Designing an Antibody Fv Against the Toxin RelE

A tryptophan on a beta strand is the most distinctive residue of the site studied here on the bacterial addiction module toxin RelE. The site also holds other nonpolar side chains, a few acids, and a cluster of lysines and arginines. All structures here come from a model, and every effect on binding is predicted by scoring them, not measured.

Target sequence: MKVTFAAGASGRSYFEKFIEGLSVQDRAVVLAVFKDIQDHGFDAKGCEFRPIEGKLWEIKIRAPTGGYRFFYAMFATGHIHVLHSYKKQGRKAPVKELEVARKRLREDLGHEK

Starting Fv: VH: EVQLQQSGPELVKPGASVKMSCKASGYTFTDYFMHWVKQKPGQGLEWIGYIDPDDGETKYNEKFKGKATLTSDKSSSTAYMELSSLTSEDSAVYYCARGSTMKYWGQGTLVTVSA VL: DIVMTQSPATLSVTPGDRVSLSCRASQSIDFTVHWYRQKSHESPRLLIKYAKILASGIPSRFSGSGSGSDFTLSINSVEPEDVGVYYCQNLYSNSYTFGSGTKLEIK

In silico complex, binder last:
């Protein structure tokens, strides 16, 4: 599985910025799961994949101190592009987090055209 | 070894309710959504909804809102579905299936609604 | 809601035949299709995920193709054990709609 990450103008991915703010134990779990996604695709352990709307999908990861969510889009069979990361604090994804993912999807799909 | 063990067959009367179970083993119960699927005798598959056992989030096929209620219990690794106000149209086999890929399925629970 | 149309409804074949089963979505759904086989009196079994990815433990004679709205499950040499009903499933926009099924029979 090819995994790419949305990035700002600096070239540093939003994902990297997000995981730097996590505890050592939570960051280790998240990184291990993404490595397993690269190696095993949708057969990866410790996570779940859910469609949200249109091209947007969500990866669910449970880590020692909390639940994490990663919005992504499939750019092709075998290629996921991670758009936005957040720590889940309730039953539903906050509207603001979804809006961020939508914006980044439009930007990165527009570039791909 | 991943297993989903469903509760046994139910014979119930119209207007009653029934609650069935799906006990998960061989994996971390809270890591995956649990889906439910209906199949009437000799007919195709019909998606009912899912529950996230981690936080209780549910989504229902609109056709089953008010008919089906999905719950789960983390401590027993068990998902539940309750069907209310039963009619003959609810006579079917009901499956649980793990995750959005639905790789692992329970054996099914037969519900027969008969006067 | 997205409607998944499968054809043919029934297909009778001889062992060794190459067969193709069609699934058409009522709108574009990218790659978000799974395929299942259900044998009589059994739970469904996942064959193909995300249109093209063979599920683990499934024989290599099965393959999937298509994107957008037209999808195909192919069996390059049908075996007697392949008898059953085949379902495609849409997953687009958090909807898990199944097609009506194609029944595969051996002559």
């Amino acid at each position: 599985m090819k995994v790419t990450f949305a990035a700002g103008a600096s070239g540093r991915s939003y994902f990297e910025k997000f995981i730097e703010g996590l505890s050592v134990q939570d960051r280790a779990v998240v990184l291990a799961v993404f490595k397993d996604i690269q190696d095993h695709g949708f057969d990866a352990k410790g996570c779940e994949f859910r469609p949200i709307e249109g091209k947007l999908w969500e990866i669910k990861i449970r880590a020692p101190t909390g639940g994490y969510r990663f919005f992504y889009a499939m750019f092709a069979t075998g290629h996921i592009h991670v758009l936005h990361s957040y720590k889940k604090q309730g039953r539903k994804a906050p509207v603001k987090e979804l809006e961020v993912a939508r914006k980044r999807l439009r930007e990165d799909l527009g570039h791909e055209k | 070894e991943v297993q989903l063990q469903q509760s046994g067959p139910e014979l119930v009367k119209p207007g009653a309710s029934v609650k069935m179970s799906c006990k998960a083993s061989g994996y971390t119960f809270t890591d995956y959504f649990m889906h439910w699927v209906k199949q009437k005798p000799g007919q195709g598959l019909e998606w009912i909804g899912y529950i996230d056992p981690d936080d209780g989030e549910t989504k229902y096929n609109e056709k089953f809102k008010g008919k089906a209620t999905l719950t789960s219990d983390k401590s027993s690794s068990t998902a539940y579905m309750e069907l209310s106000s039963l009619t003959s149209e609810d006579s079917a086999v009901y499956y649980c299936a793990r995750g959005s890929t639905m790789k692992y399925w329970g054996q099914g629970t037969l519900v027969t609604v008969s006067a | 809601d997205i409607v998944m149309t499968q054809s043919p409804a029934t297909l009778s074949v001889t062992p060794g035949d190459r067969v193709s089963l069609s699934c058409r979505a009522s709108q574009s759904i990218d790659f978000t299709v799974h395929w299942y086989r259900q044998k009589s009196h059994e739970s469904p079994r996942l064959l193909i995920k995300y249109a093209k990815i063979l599920a683990s433990g499934i024989p290599s004679r099965f393959s999937g193709s298509g994107s957008g709205s037209d999808f195909t499950l192919s069996i390059n040499s049908v075996e007697p054990e392949d008898v059953g009903v085949y379902y495609c499933q849409n997953l687009y926009s958090n909807s898990y709609t199944f097609g009506s099924g194609t029944k595969l029979e051996i002559k």

Numbering runs sequentially along each chain, not by an antibody scheme. Binder residues are marked heavy or light, and unmarked residues, such as that tryptophan, W57, belong to the target. Each candidate is made from, and compared with, the best design so far, called the working design.

Problem: Heavy G99 in CDR-H3 only grazes target E48. What does heavy G99L do?

Solution: Predicted binding is about the same, so the substitution is not kept. Leucine also just grazes E48, while heavy Y32 gains a hydrogen bond to the G46 backbone. The added bulk seems to find little to pack against.

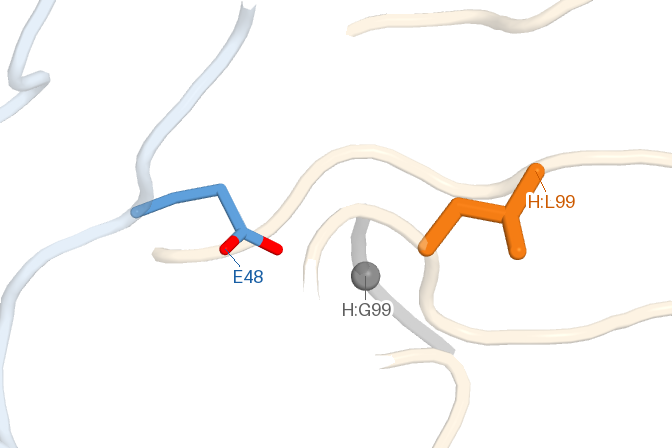
Heavy G99L, with the old side chain in gray, the new one in orange and target E48 in blue. Only one of the repeated predictions is pictured each time, with dashes for its possible hydrogen bonds; the description keeps to bonds found in a majority of the models.

Problem: Light Y50 in CDR-L2 lies against F42, W57 and M74, and light Y96 in CDR-L3 rests on P51. How does light Y50I with light Y96R fare?

Solution: This candidate is a far poorer predicted binder and is dropped. The model cannot place it reliably, so its contacts are unknown. Removing aromatic rings from nonpolar surfaces is a plausible cause, but either substitution could be responsible.

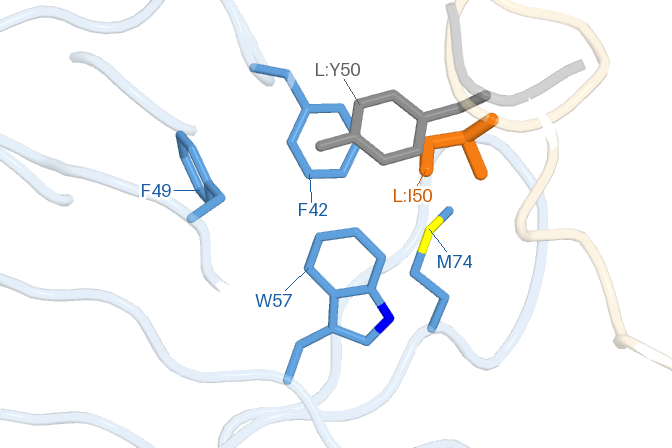
Light Y50I with target F42, F49, W57 and M74.

Problem: Heavy G56 in CDR-H2 brushes R91. What follows from heavy G56D?

Solution: It is predicted to bind worse, and glycine stays. The aspartate finds no lasting partner. Heavy D54 gains a salt bridge to K60, but heavy D52 loses its bridge to R69. Another acid may unsettle this already acidic loop, or the loop may need glycine's flexibility.

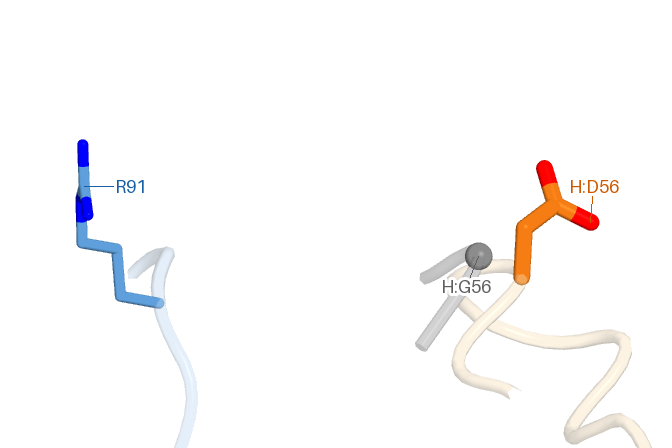
Heavy G56D with target R91.

Problem: Light Y92 in CDR-L3 sits against G54. What is the effect of light Y92E?

Solution: By the model, the candidate is far less likely to bind, and it is set aside. No dependable pose emerges. A glycine leaves the target backbone open to a flat ring, and a charged glutamate probably covers that surface poorly.

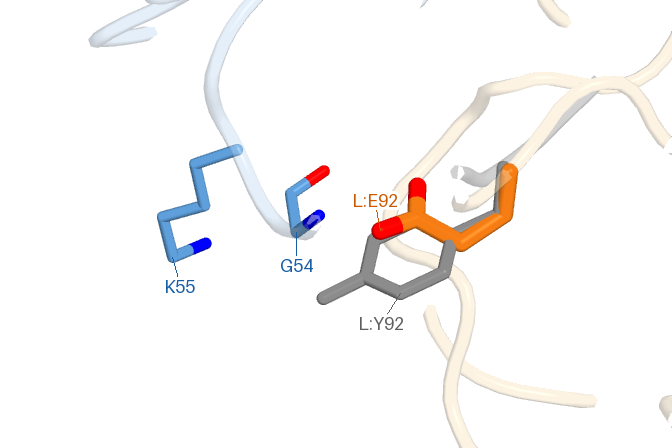
Light Y92E with target G54 and K55.

Problem: Light L91 in CDR-L3 leans on W57. How does light L91H compare?

Solution: It is far inferior by the score, so leucine remains. The complex is too uncertain to read contacts from, though a polar, rigid histidine may fit badly where leucine meets the tryptophan.

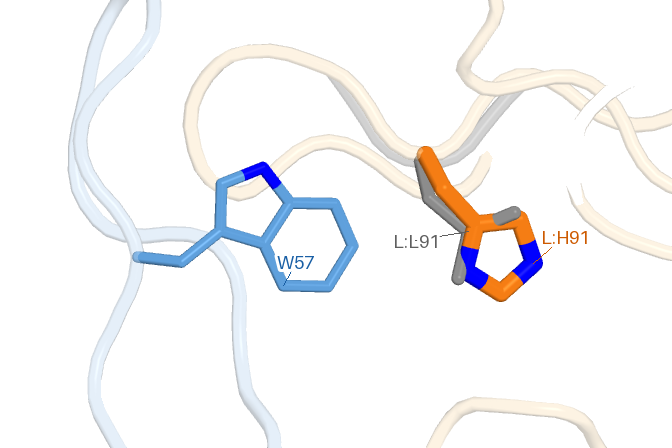
Light L91H with target W57.

Problem: Light K52 in CDR-L2 skims T77, while light Y96 rests on P51. What happens with light K52L and light Y96R together?

Solution: The pair is predicted to destabilize the complex greatly and is discarded. Again there is no trustworthy pose. Suspicion falls on light Y96R, shared with an earlier poor candidate, although neither candidate tests it alone.

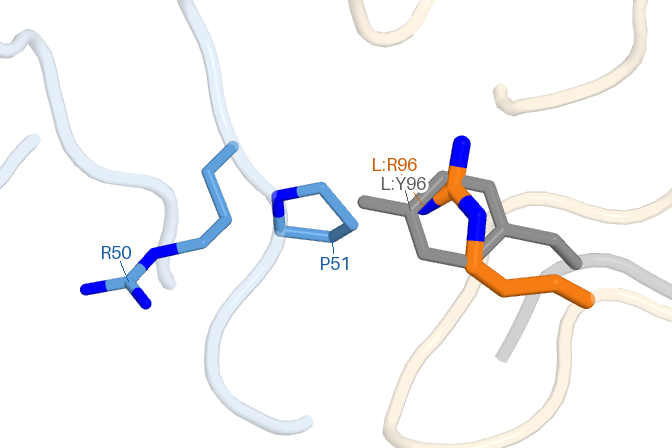
Light Y96R, laid onto the earlier design's pose, with target R50 and P51.

Problem: Heavy Y32 in CDR-H1 packs against E48. What does heavy Y32R do?

Solution: The result is a far better predicted binder and becomes the working design. Arginine keeps the packing, forms a salt bridge with E48, and hydrogen bonds to the backbone of F42, A44 and C47. Heavy D31 now engages G46, and the heavy F33 backbone bonds to E48. Heavy T30 loses its bond to K60, and heavy D52 and heavy D55 lose their bridges to R69. Arginine's long, positive side chain, rich in hydrogen bond donors, appears to suit an acid beside backbone carbonyls well enough to outweigh those losses.

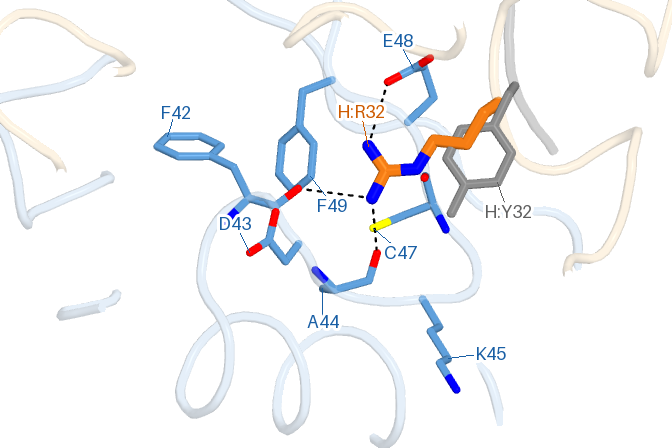
Heavy Y32R with target F42, A44, C47, E48 and their neighbors.

Problem: Light T32 in CDR-L1 contacts W57, and light N94 in CDR-L3 contacts P51. How does light T32D with light N94D fare?

Solution: This candidate is predicted to bind better, and both substitutions are carried forward. Light D32 adds a hydrogen bond to its packing with W57, presumably through the indole NH. Light D94 lies against both R50 and P51, and heavy R32 gains contact with F49. This comparison alone cannot divide the credit.

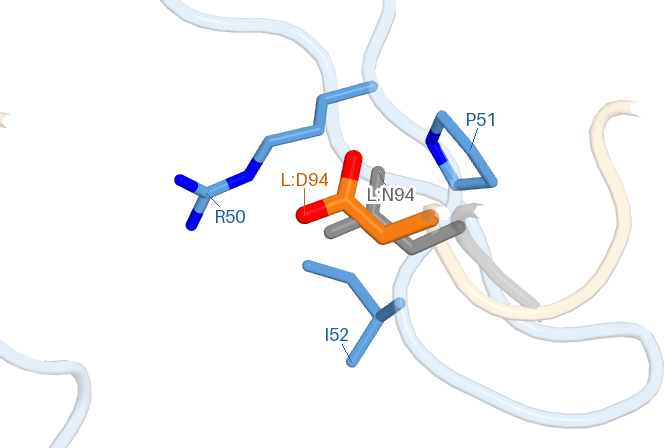
Light N94D with target R50, P51 and I52.

Problem: Light I53 in CDR-L2 nestles against F42 and T77. What comes of light I53L?

Solution: The score hardly moves, and isoleucine stays. Leucine touches the same residues, suggesting that either nonpolar shape serves here.

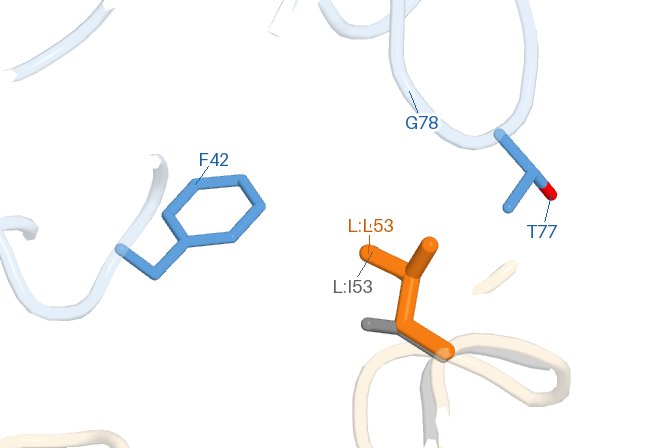
Light I53L with target F42, T77 and G78.

Problem: Light F31 in CDR-L1 rests against M74. What is the effect of light F31L?

Solution: The candidate is about as likely to bind, by the model, and is not adopted. Leucine only skims M74 and T77. Light K52 loses its packing with T77 and light S93 its bond to the G54 backbone, while the heavy D55 backbone gains a bond to R91. The lost contacts may contribute little.

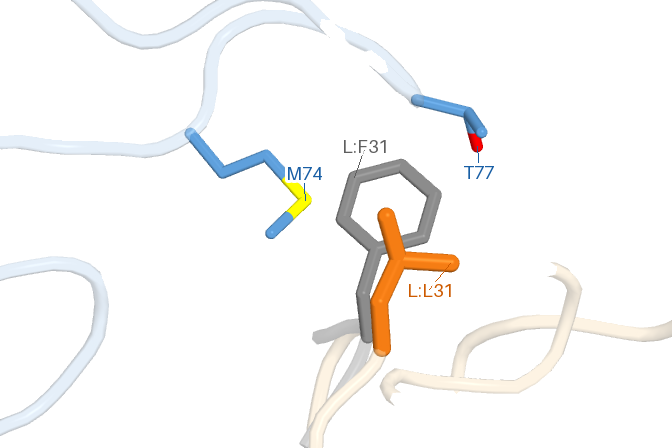
Light F31L with target M74 and T77.

Problem: In CDR-H2, heavy Y50 grazes R50, while heavy D54 lies against K60 and forms salt bridges with K60 and R62. What do heavy Y50D and heavy D54N do together?

Solution: They give a far poorer predicted binder and are rejected. Heavy D50 makes no stable contact, and heavy N54 touches and hydrogen bonds to R62 without pairing charges. Light F31 gains contact with A76, but heavy R32 loses its hold on E48 and its bond to the F42 backbone. The lost salt bridges could explain the decline, though neither substitution is isolated.

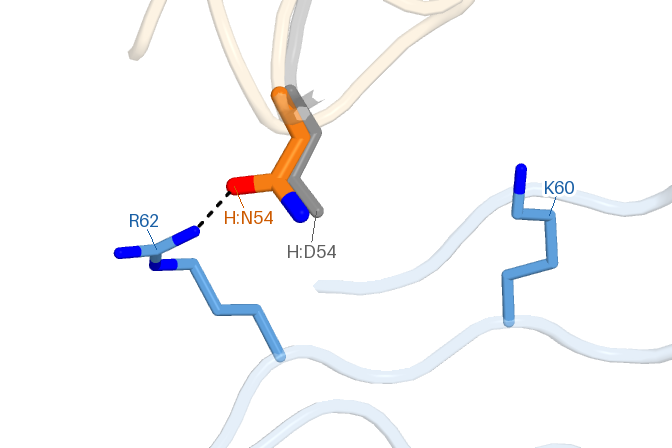
Heavy D54N with target K60 and R62.

Problem: Light D94 lies against R50 and P51. What happens when light D94N restores the starting residue?

Solution: Predicted binding is essentially unchanged, and the working design keeps aspartate. Asparagine makes the same contacts, so the charge seems unnecessary. This points to light T32D as the likely source of the earlier paired gain.

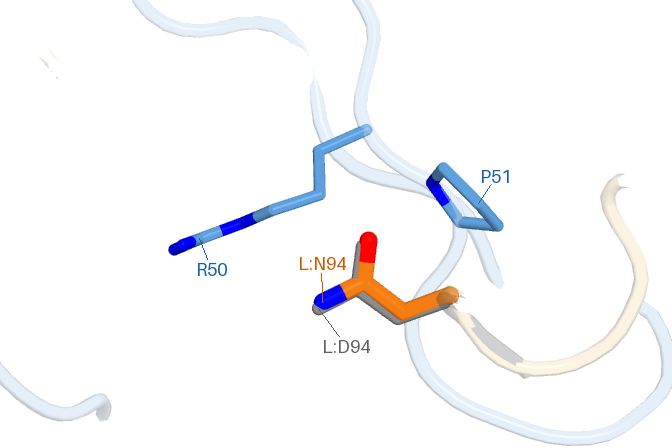
Light D94N with target R50 and P51.

Problem: Light K52 now packs against T77. How does light K52S compare?

Solution: The two are about level by the score, so lysine remains. Serine replaces the packing with a hydrogen bond to T77, apparently an even trade.

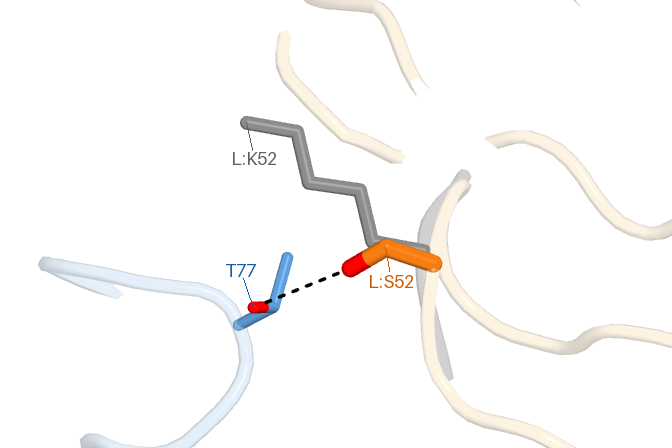
Light K52S with target T77.

Problem: Heavy S100 in CDR-H3 hydrogen bonds to the F49 backbone. What follows from heavy S100T?

Solution: The substitution is predicted to stabilize the complex and joins the working design. Threonine preserves that bond, bonds to E48 through its own backbone, and packs against W57. Its extra methyl group probably supplies nonpolar contact while the hydroxyl continues serine's job.

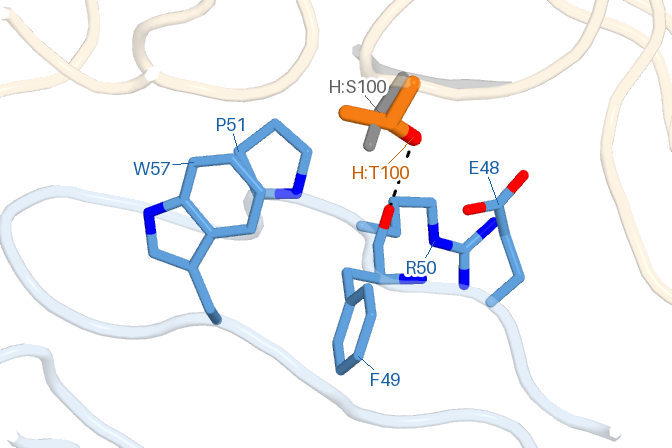
Heavy S100T with target E48, F49, R50, P51 and W57.

Problem: Light Y96 rests on P51. What does light Y96W do?

Solution: It is predicted to bind about equally well, and tyrosine stays. Tryptophan also covers P51. Heavy T100 gains a hydrogen bond to E48 and light L91 packs against W57, while light D94 loses contact with R50. Either aromatic ring seems to suit the proline.

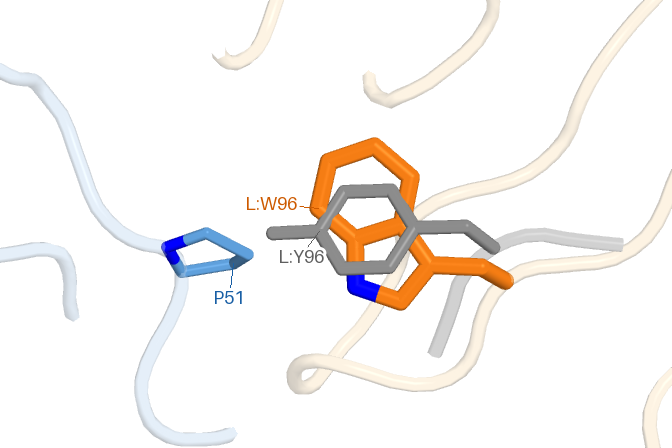
Light Y96W with target P51.

Problem: Light S93 in CDR-L3 makes only glancing contact with P51, I52, E53 and G54. What comes of light S93R?

Solution: The model finds binding about as likely as before, and serine is retained. Arginine's contacts are just as faint, with no salt bridge to E53. A nearby opposite charge is apparently not enough.

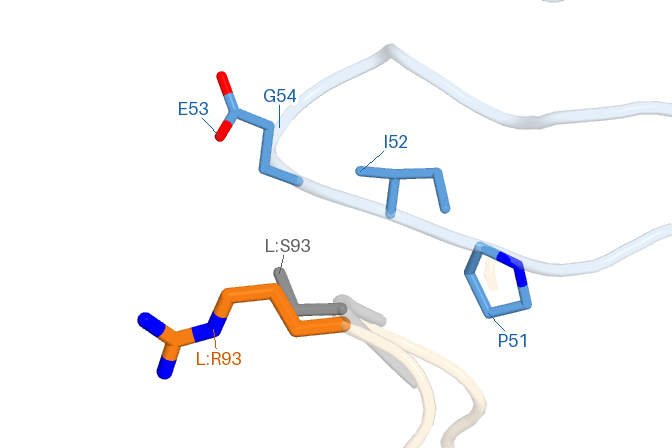
Light S93R with target P51, I52, E53 and G54.

Problem: Heavy D54 forms a salt bridge with R62, and light Y96 covers P51. How does heavy D54K with light Y96R fare?

Solution: The candidate is predicted to bind far worse and is dropped. No reliable pose is found. Lysine may be repelled by R62, and arginine removes the ring from P51 while bringing positive charge near R50. Their separate effects are unknown.

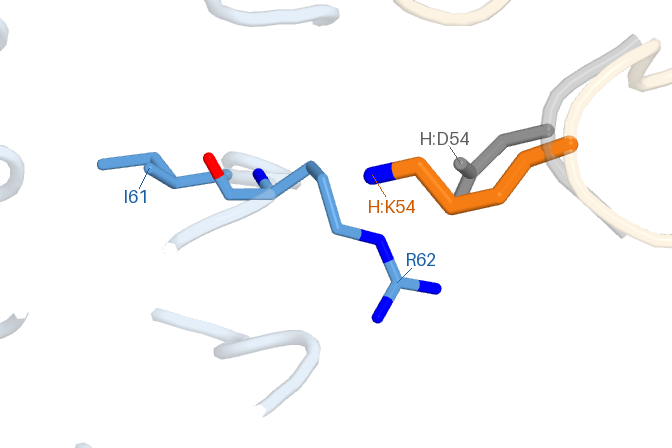
Heavy D54K, laid onto the earlier design's pose, with target I61 and R62.

Problem: Light S56 in CDR-L2 brushes D43, and light L91 now only grazes P51. What is the effect of light S56A with light L91W?

Solution: The pair is inferior by the score and is not kept. Alanine has no lasting contact, while tryptophan packs against P51 and W57. Heavy D54 gains packing and a salt bridge with K60, and heavy T100 a bond to E48. However, heavy R32 and heavy T100 lose their bonds to the F42 and F49 backbones, respectively, and heavy F33 leaves K60. The bulky ring may displace these neighbors, but it is not tested alone.

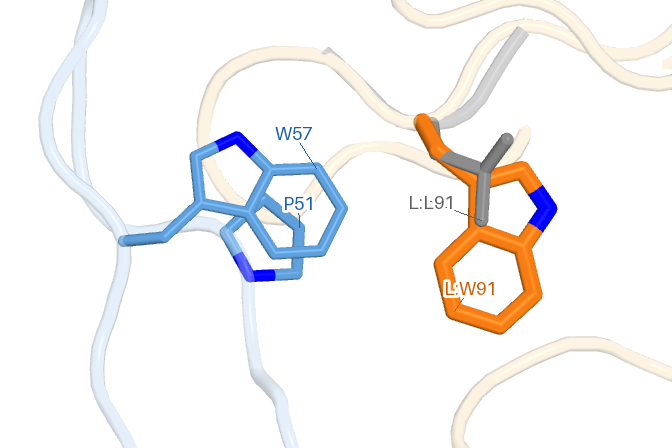
Light L91W with target P51 and W57.

The best design overall carries heavy Y32R, heavy S100T, light T32D and light N94D. It is a far better predicted binder than the starting Fv, and its interface is modelled with confidence.

Final Fv: VH: EVQLQQSGPELVKPGASVKMSCKASGYTFTDRFMHWVKQKPGQGLEWIGYIDPDDGETKYNEKFKGKATLTSDKSSSTAYMELSSLTSEDSAVYYCARGTTMKYWGQGTLVTVSA VL: DIVMTQSPATLSVTPGDRVSLSCRASQSIDFDVHWYRQKSHESPRLLIKYAKILASGIPSRFSGSGSGSDFTLSINSVEPEDVGVYYCQNLYSDSYTFGSGTKLEIK

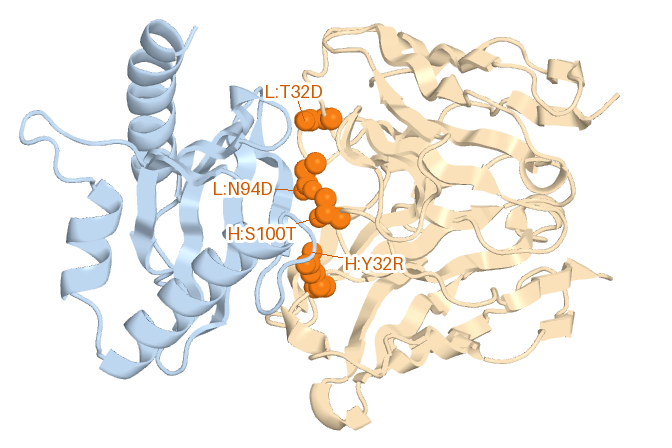
The final complex, with the target in pale blue, the binder in pale orange and side chains that differ from the start as orange spheres.

The predictions favor a binder that engages target E48, the backbone around it, and W57. The clearest preferences are arginine at heavy 32, for E48 and nearby carbonyls, and threonine at heavy 100, which links the F49 backbone with W57. Aspartate at light 32 appears to help by hydrogen bonding to W57. Around these, the modelled interface uses acids at heavy 52, 54, 55 and 57 to meet the target's R50, K60, R62 and K88. It also places aromatic rings at light 50 against F42, W57 and M74, at light 92 against G54, and at light 96 against P51.

Heavy 99 and light 31, 52, 53, 93 and 94 tolerate the substitutions tried, with no clear predicted gain. The predictions argue against aspartate at heavy 56, histidine at light 91 and glutamate at light 92. With less certainty, because the evidence comes from pairs, they also discourage arginine at light 96, tryptophan at light 91, and loss of the acid at heavy 54 or the tyrosine at light 50 or heavy 50.